# Side-chain swaps in a minibinder for a Mycolicibacter helix-turn-helix protein

The starting design is a 93-residue minibinder that rests two helices against a sigma factor-like helix-turn-helix DNA-binding protein from Mycolicibacter. All structures here are computed models, and the binding outcomes are predictions drawn from them rather than measurements.

Target sequence, possibly a single domain: MTTDDQARLRFDSASSALHRDLTPNRTTVAAALAQLSAEHRTLLHRAYYYGWSTEQIAVDLEIAEGSVKTQLHYALRTLQQTLRDMGPVP

Starting design: SEESEALQWEIKVLIALFKQLASEYKEIAKKLKKELKKKNKDEEKIEKYIEELMELADLLKVIARILKQWGQEEGVSEEVREEVKEALKEAEQ

Modelled complex:
Amino acid sequence: MTTDDQARLRFDSASSALHRDLTPNRTTVAAALAQLSAEHRTLLHRAYYYGWSTEQIAVDLEIAEGSVKTQLHYALRTLQQTLRDMGPVP
Amino acid sequence: SEESEALQWEIKVLIALFKQLASEYKEIAKKLKKELKKKNKDEEKIEKYIEELMELADLLKVIARILKQWGQEEGVSEEVREEVKEALKEAEQ
Repeated sequence: MTTDDQARLRFDSASSALHRDLTPNRTTVAAALAQLSAEHRTLLHRAYYYGWSTEQIAVDLEIAEGSVKTQLHYALRTLQQTLRDMGPVP
Repeated sequence: SEESEALQWEIKVLIALFKQLASEYKEIAKKLKKELKKKNKDEEKIEKYIEELMELADLLKVIARILKQWGQEEGVSEEVREEVKEALKEAEQ
């Protein structure tokens, strides 16, 4: 493999990786949020858009505050995986 | 507007995800440091921690790039712009 061939391969790989690495655009993020269950989407919205404390959410849902924290963690993890599945290759 | 609210909602969720991933990174980094100080190191744990850290670092870089781009959009409030800056600054540590 010559130096010119290596440069071309690196350029092609970098262009492809950069295109994929430029990652989820806004449409992809919106779609990923829409794919969440209604329960997960509501939790994220209350916690991060409305700024409710985990205690306030726990009272509203009649569950333990620890359960709210766990479900928020899972909701964000689910969003992460949805973005991976829809977005560019890691 | 409705478009601006949706963008800010999406940014706030990404900030939350970014902070969660950064916290996980720091926690795993602490576990790695503790394992590296032991006389009888568990090499399997060390490799697992390093792999997890590498995966988290890649994802943090991706989300940071998104946050930098979207935090500069005109529909984003000053509050949200500051939240983006704070989250990115904290992760550099």

On the binder's first helix, E3 and E10 form salt bridges with target R26, W9 lies against target L33, H45 and Y49, L17 meets target L76 and Q80, and Q20 hydrogen-bonds to target H73. The second helix contributes L59 and W70. Each mutant is built on and compared with the baseline, the best design so far. All swaps are in the binder.

## 1. L59F

L59, on the second helix, touches target Q80. Is binding predicted to be better after L59F, or not?

Result: Better, yes, and this mutant becomes the baseline. F59 keeps the contact with target Q80 and adds L83 and R84, so the larger ring probably covers surface that leucine cannot reach.

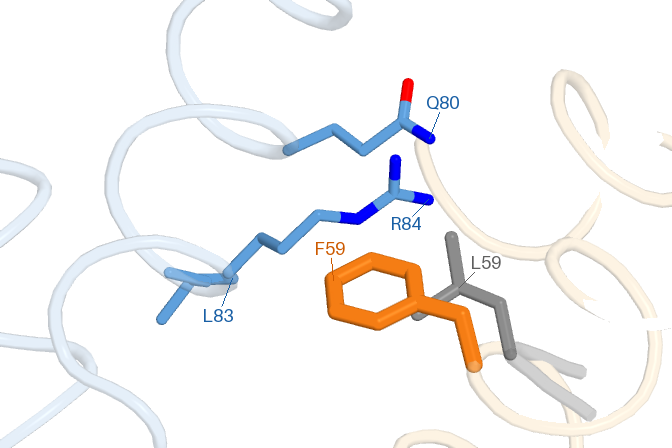
L59F beside target Q80, L83 and R84, with the old side chain gray, the new one orange and target residues blue. In every panel, a dashed line is a polar contact in that particular model; the text follows the consensus of the predictions, so the two can differ.

## 2. I63L

I63, also on the second helix, makes no lasting contact with the target. What does I63L mean for binding?

Result: Predicted binding is essentially unaltered, and the baseline stays. Leucine does not engage the target either, as might be expected from a conservative swap outside the contact surface.

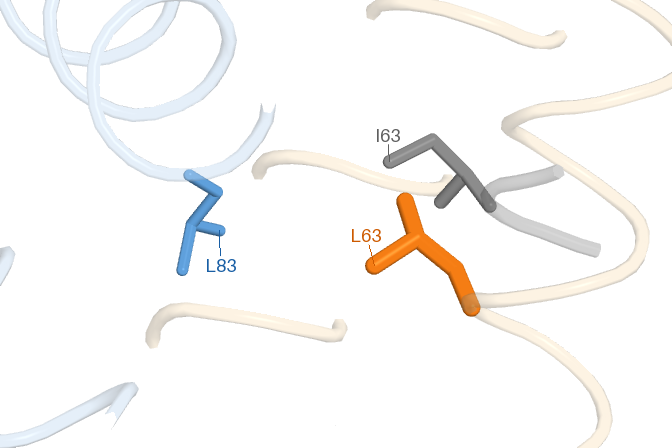
I63L shown with target L83.

## 3. W9K

In the baseline, first-helix W9 nestles against target L33, L44, H45 and Y49. Is W9K likely to harm binding?

Result: Yes, it is predicted to be harmful and is dropped. The mutant has no reliable placement on the target. A flexible, charged lysine is probably a poor substitute for a ring on this largely nonpolar patch.

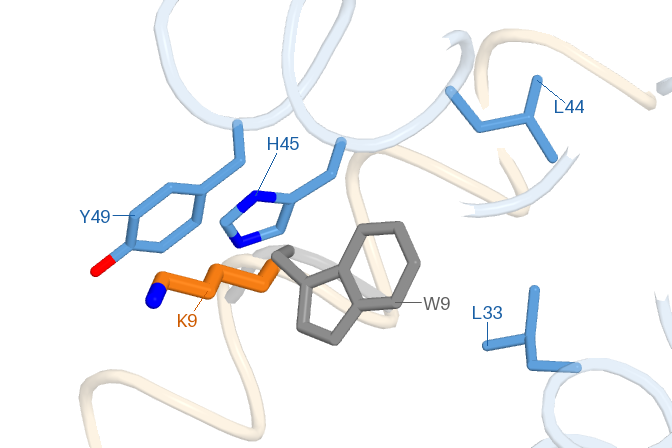
W9K overlaid on the earlier design's pose, with target L33, L44, H45 and Y49.

## 4. L7W/F59L

L7, on the first helix, touches target R26, while F59 meets target Q80, L83 and R84. Does L7W/F59L improve binding, or not?

Result: It does not. Predicted binding is worse, and the baseline stands. The pose is too uncertain to read. Undoing the earlier gain at position 59 plausibly contributes, leaving the effect of L7W unknown.

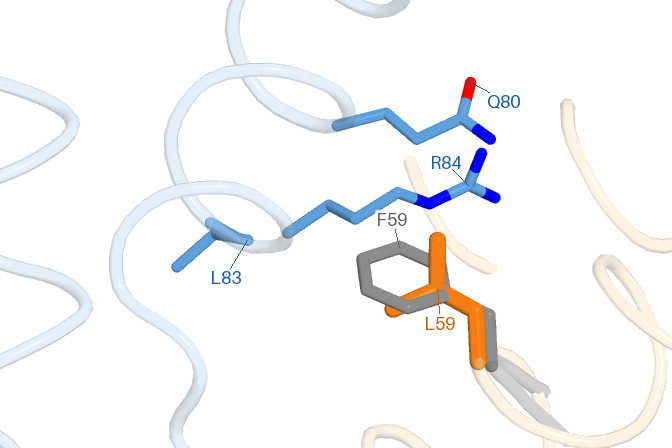
F59L overlaid on the earlier design's pose, with target Q80, L83 and R84.

## 5. E3V/E5K

Early in the first helix, E3 now only grazes target R26, and E5 lies against target Y49 and hydrogen-bonds to it. What is the binding consequence of E3V/E5K?

Result: Modelled binding is about the same, so neither swap is kept. V3 still grazes the arginine, and K5 touches the tyrosine without the hydrogen bond. A salt bridge from binder E55 to target R84 also disappears. These polar links may matter little, or opposing effects may cancel.

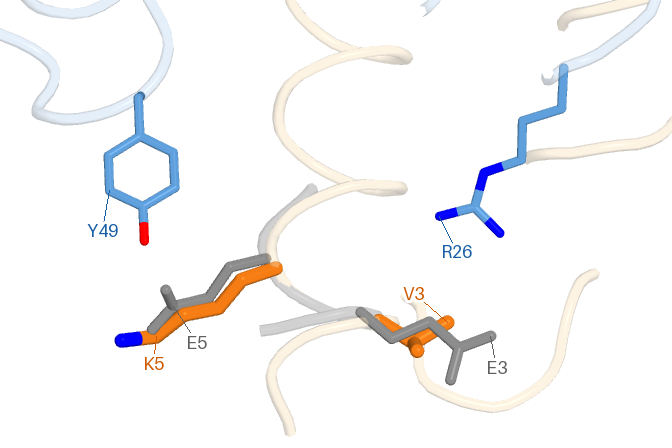
E3V/E5K with target R26 and Y49, the old binder overlaid on the new pose.

## 6. A6D

A6, on the first helix, just brushes target R26. Is A6D likely to hurt binding?

Result: No, it is predicted to be neutral, and the baseline stays. D6 remains at the fringe of the arginine, apparently too poorly placed for a salt bridge. Binder E55 again loses its bridge to target R84 at no evident cost.

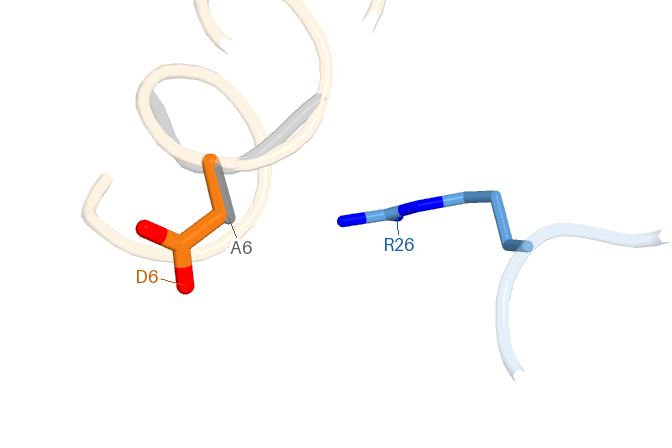
A6D with target R26, the old binder overlaid on the new pose.

## 7. L17E

L17, midway along the first helix, rests against target L76 and Q80. Is binding better after L17E, or not?

Result: No, it is predicted to be far worse, and leucine stays. The model cannot settle on a pose. Glutamate probably brings a charge into a sheltered spot where nothing compensates for its loss of water.

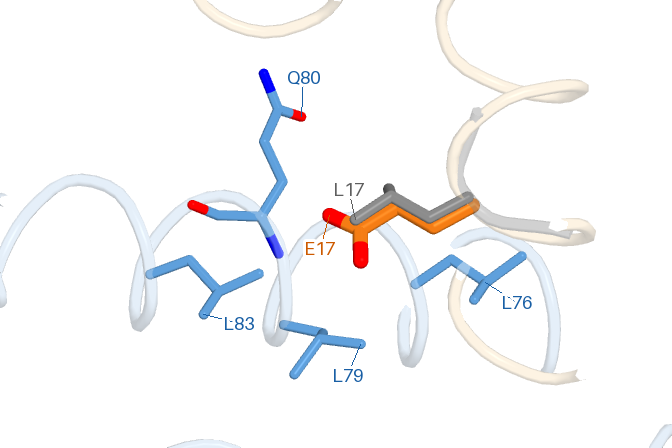
L17E overlaid on the earlier design's pose, with target L76, L79, Q80 and L83.

## 8. E5D/W9R

E5 hydrogen-bonds to target Y49, and W9 covers target L33, L44, H45 and Y49. How does E5D/W9R affect binding?

Result: Predicted binding is reduced, and the pair is discarded. No dependable pose emerges. The resemblance to W9K suggests that trading the ring for a positive charge is the trouble, though E5D may contribute.

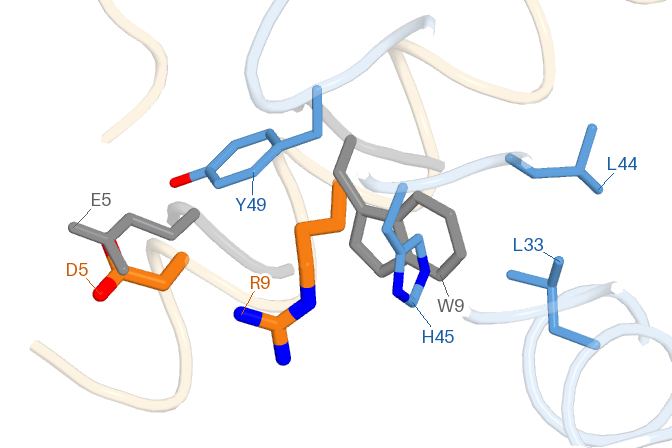
E5D/W9R with target L33, L44, H45 and Y49.

## 9. W9F/D58E

W9 occupies that same patch, while second-helix D58 has no regular partner on the target. Is W9F/D58E likely to be harmful?

Result: No, it is predicted to benefit binding, and both swaps enter the baseline. F9 retains target L44, H45 and Y49 but leaves L33. E58 stays unengaged, and binder E55 loses its bridge to target R84. A smaller nonpolar ring may fit more comfortably, but the contacts do not explain the gain, and neither swap is tested alone.

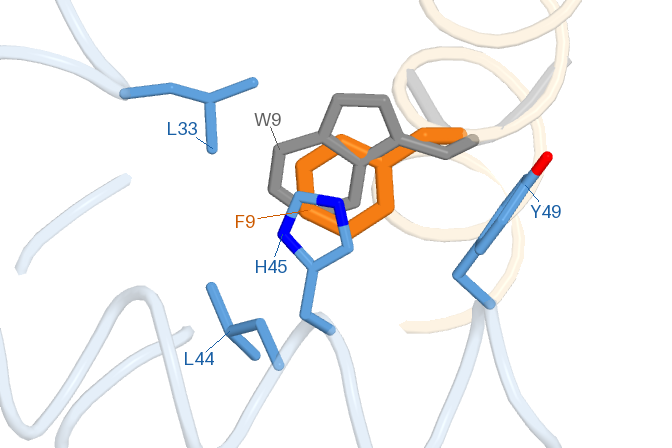
W9F with target L33, L44, H45 and Y49.

## 10. F9Y/E10D

F9 touches target L44, H45 and Y49. Its neighbor E10 forms a salt bridge with target R26 and touches V29. Does F9Y/E10D bind better, or not?

Result: It is predicted to bind far worse and is set aside. Y9 loses target L44 and D10 loses the salt bridge, although binder V62 gains target V89. The added hydroxyl, or a charge held closer to the backbone, may suit this nonpolar region poorly. The two effects cannot be separated.

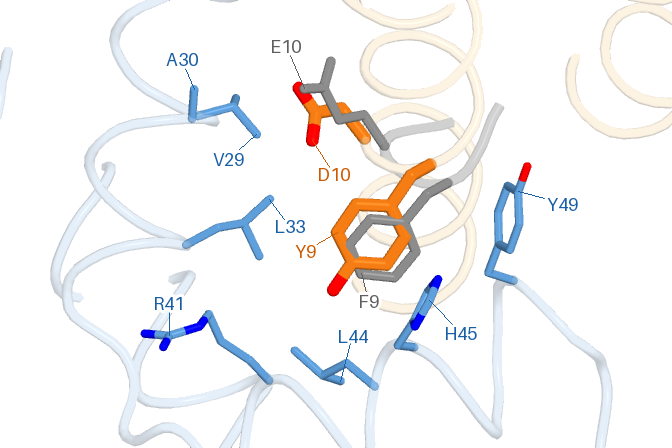
F9Y/E10D with target V29, A30, L33, R41, L44, H45 and Y49.

## 11. E5A

E5 now leans on target Y49 without a hydrogen bond. What does E5A do to binding?

Result: Predicted binding is enhanced, giving a new baseline. A5 still touches the tyrosine. Binder F9 and V13 gain target Y48, V13 leaves target L44, and binder V62 reaches target V89. A small, uncharged side chain may let the helix settle more favorably.

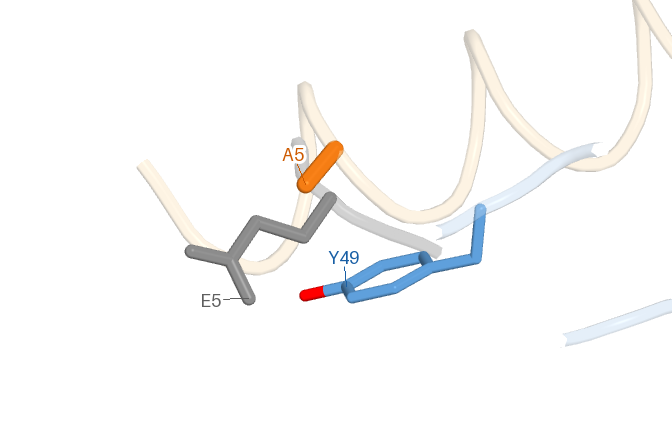
E5A beside target Y49.

## 12. A6E/E10I

A6 has only a glancing contact with target R26, whereas E10 forms a salt bridge with it. Is A6E/E10I likely to damage binding?

Result: No, a benefit is predicted, and both swaps are carried forward. I10 lies against target V29 with the salt bridge gone, E6 has no consistent partner, and binder V62 leaves target V89. Nonpolar contact at position 10 may be worth more than the charge pair, though its effect is not isolated from A6E.

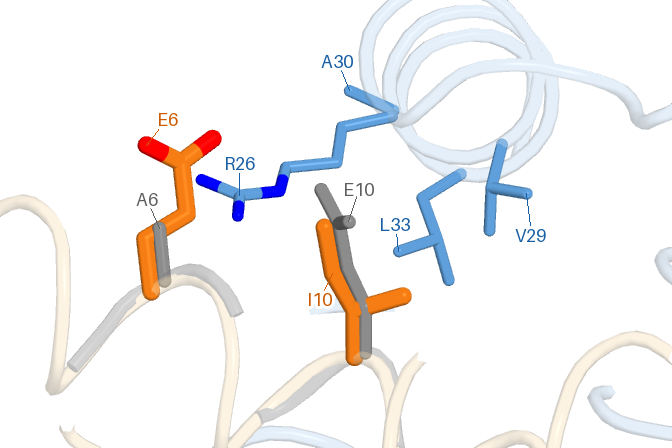
A6E/E10I with target R26, V29, A30 and L33, the old binder overlaid on the new pose.

## 13. L17Y/E24V

L17 meets target L76 and Q80, and E24, farther along the first helix, forms a salt bridge with target R77. Is binding better after L17Y/E24V, or not?

Result: No, the prediction is far worse, and the baseline holds. The binder's position becomes uncertain. Tyrosine may be too bulky for the leucine's site, and valine cannot pair with the arginine, so either swap could be responsible.

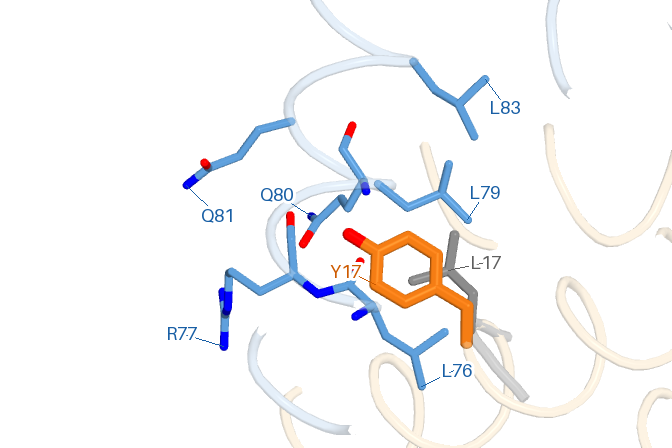
L17Y overlaid on the earlier design's pose, with target L76, R77, L79, Q80, Q81 and L83.

## 14. F59Y

F59 spans target Q80, L83 and R84. What is the consequence of F59Y for binding?

Result: Computed binding is greatly reduced, so phenylalanine stays. Y59 keeps only target R84. The sole addition is a hydroxyl, whose size or need for a hydrogen-bond partner probably displaces the ring.

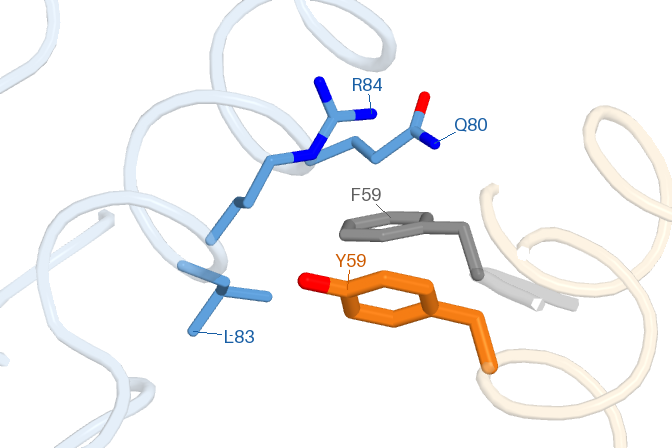
F59Y with target Q80, L83 and R84.

## 15. L17Q

L17 still sits against target L76 and Q80. Is the uncharged swap L17Q likely to be harmful?

Result: Yes, a large loss of binding is predicted, and the swap is dropped. Q17 hydrogen-bonds to the backbone of target L76 and touches L79 and Q80. That bond apparently cannot replace leucine's nonpolar fit, a reading consistent with the glutamate and tyrosine mutants.

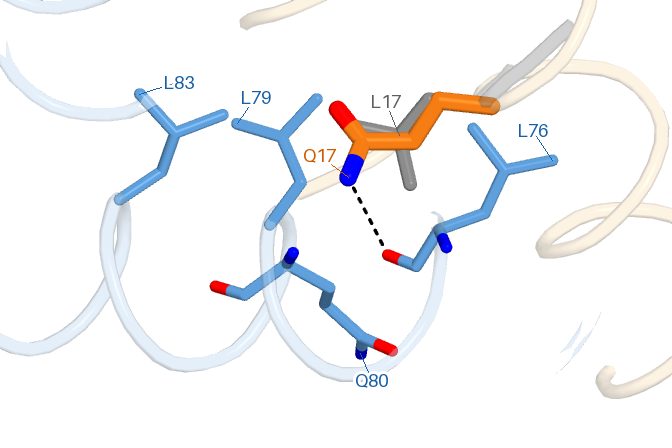
L17Q with target L76, L79, Q80 and L83, the old binder overlaid on the new pose.

## 16. E3V

E3 makes marginal contact with target R26. Does E3V on its own improve binding, or not?

Result: It does not. Modelled binding is worse, and E3 stays. V3 makes similarly faint contact, so the contacts offer no explanation. Longer-range attraction to the arginine may be lost, but the neutral E3V/E5K mutant suggests that any cost depends on the surrounding sequence.

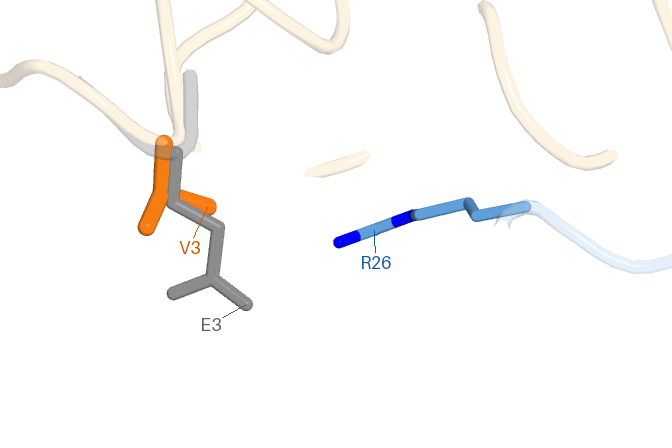
E3V beside target R26.

## 17. W70L

W70, on the second helix, lies across target N25, R26 and V29. How does W70L change binding?

Result: Enhanced binding is predicted, and the mutant becomes the baseline. L70 touches only target R26, but the binder repositions. Binder L14 reaches target V29, binder I66 moves from target P24 to N25, and binder Q69 hydrogen-bonds to that asparagine. Removing bulk seems to let other residues engage.

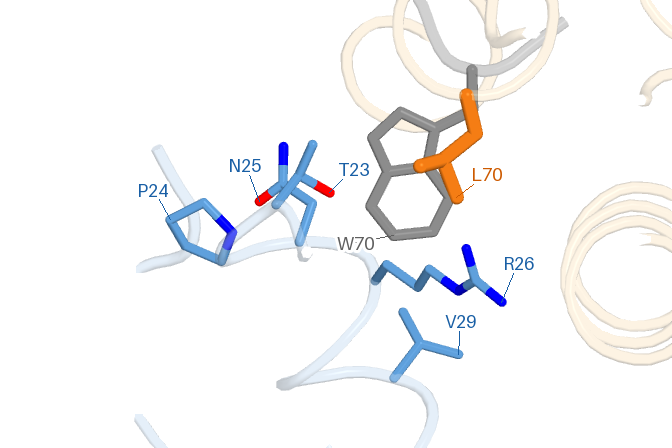
W70L with target T23, P24, N25, R26 and V29.

## 18. Q20D

First-helix Q20 hydrogen-bonds to both the backbone and side chain of target H73 and touches L76. Is Q20D likely to impair binding?

Result: Yes, harm is predicted, and glutamine stays. D20 keeps a hydrogen bond to the histidine's side chain and forms a salt bridge with target R77, while binder E73 pairs with target R26. These gains apparently do not repay the lost backbone bond and close packing.

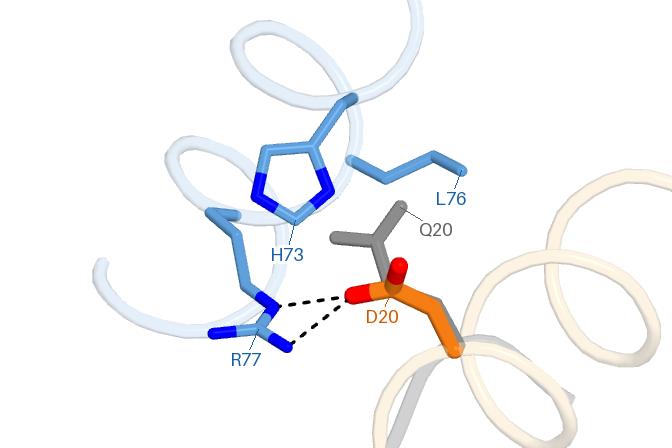
Q20D with target H73, L76 and R77.

## 19. V13I

V13, on the first helix, touches target Y48. Is binding better after V13I, or not?

Result: No, it is predicted to be far worse, and valine stays. I13 reaches target L33 and L44 as well as Y48, so lost contact is not the explanation. The extra carbon may crowd an already tight site.

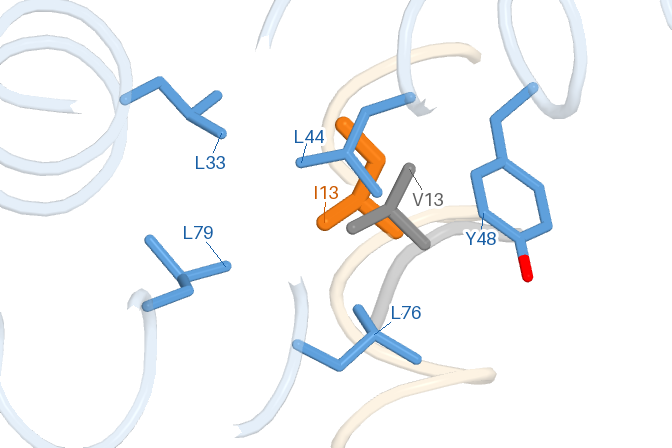
V13I with target L33, L44, Y48, L76 and L79.

## The final design and what the target wants

The best design is mutant 17, which carries E5A/A6E/W9F/E10I/D58E/L59F/W70L. It is predicted to bind far better than the starting design, and its interface is modelled with confidence.

Final sequence: SEESAELQFIIKVLIALFKQLASEYKEIAKKLKKELKKKNKDEEKIEKYIEELMELAEFLKVIARILKQLGQEEGVSEEVREEVKEALKEAEQ

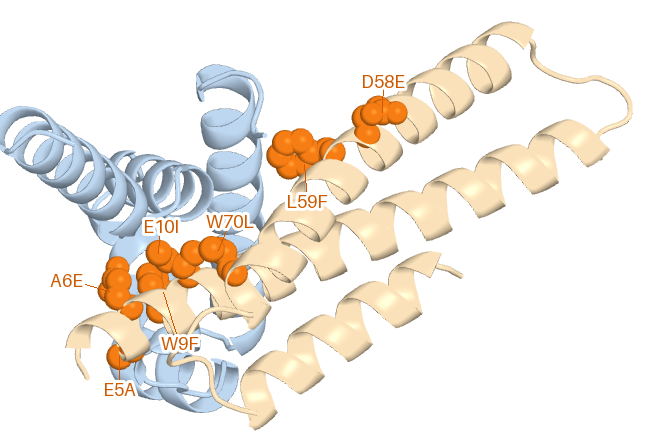
The whole final complex, with the target pale blue, the binder pale orange and side chains that differ from the start as orange spheres.

The predictions favor nonpolar side chains of closely matched size. On the binder, that means phenylalanine at 9 against target L44, H45, Y48 and Y49, valine at 13 against target Y48, leucine at 17 against target L76 and Q80, and phenylalanine at 59 against target Q80, L83 and R84. Alanine at 5 and leucine at 70 do better than the larger originals, and isoleucine at 10 sits against target V29 and A30. The gains with F9 and I10 both come from paired swaps.

Among the binder's polar residues, the predictions favor keeping Q20 for its hydrogen bonds to target H73, and E3 near target R26. They disfavor positive charge at 9, polar or charged groups at 17, a hydroxyl on the ring at 59 and extra bulk at 13. In these models, a new hydrogen bond or salt bridge is a poor trade for a side chain that already fits.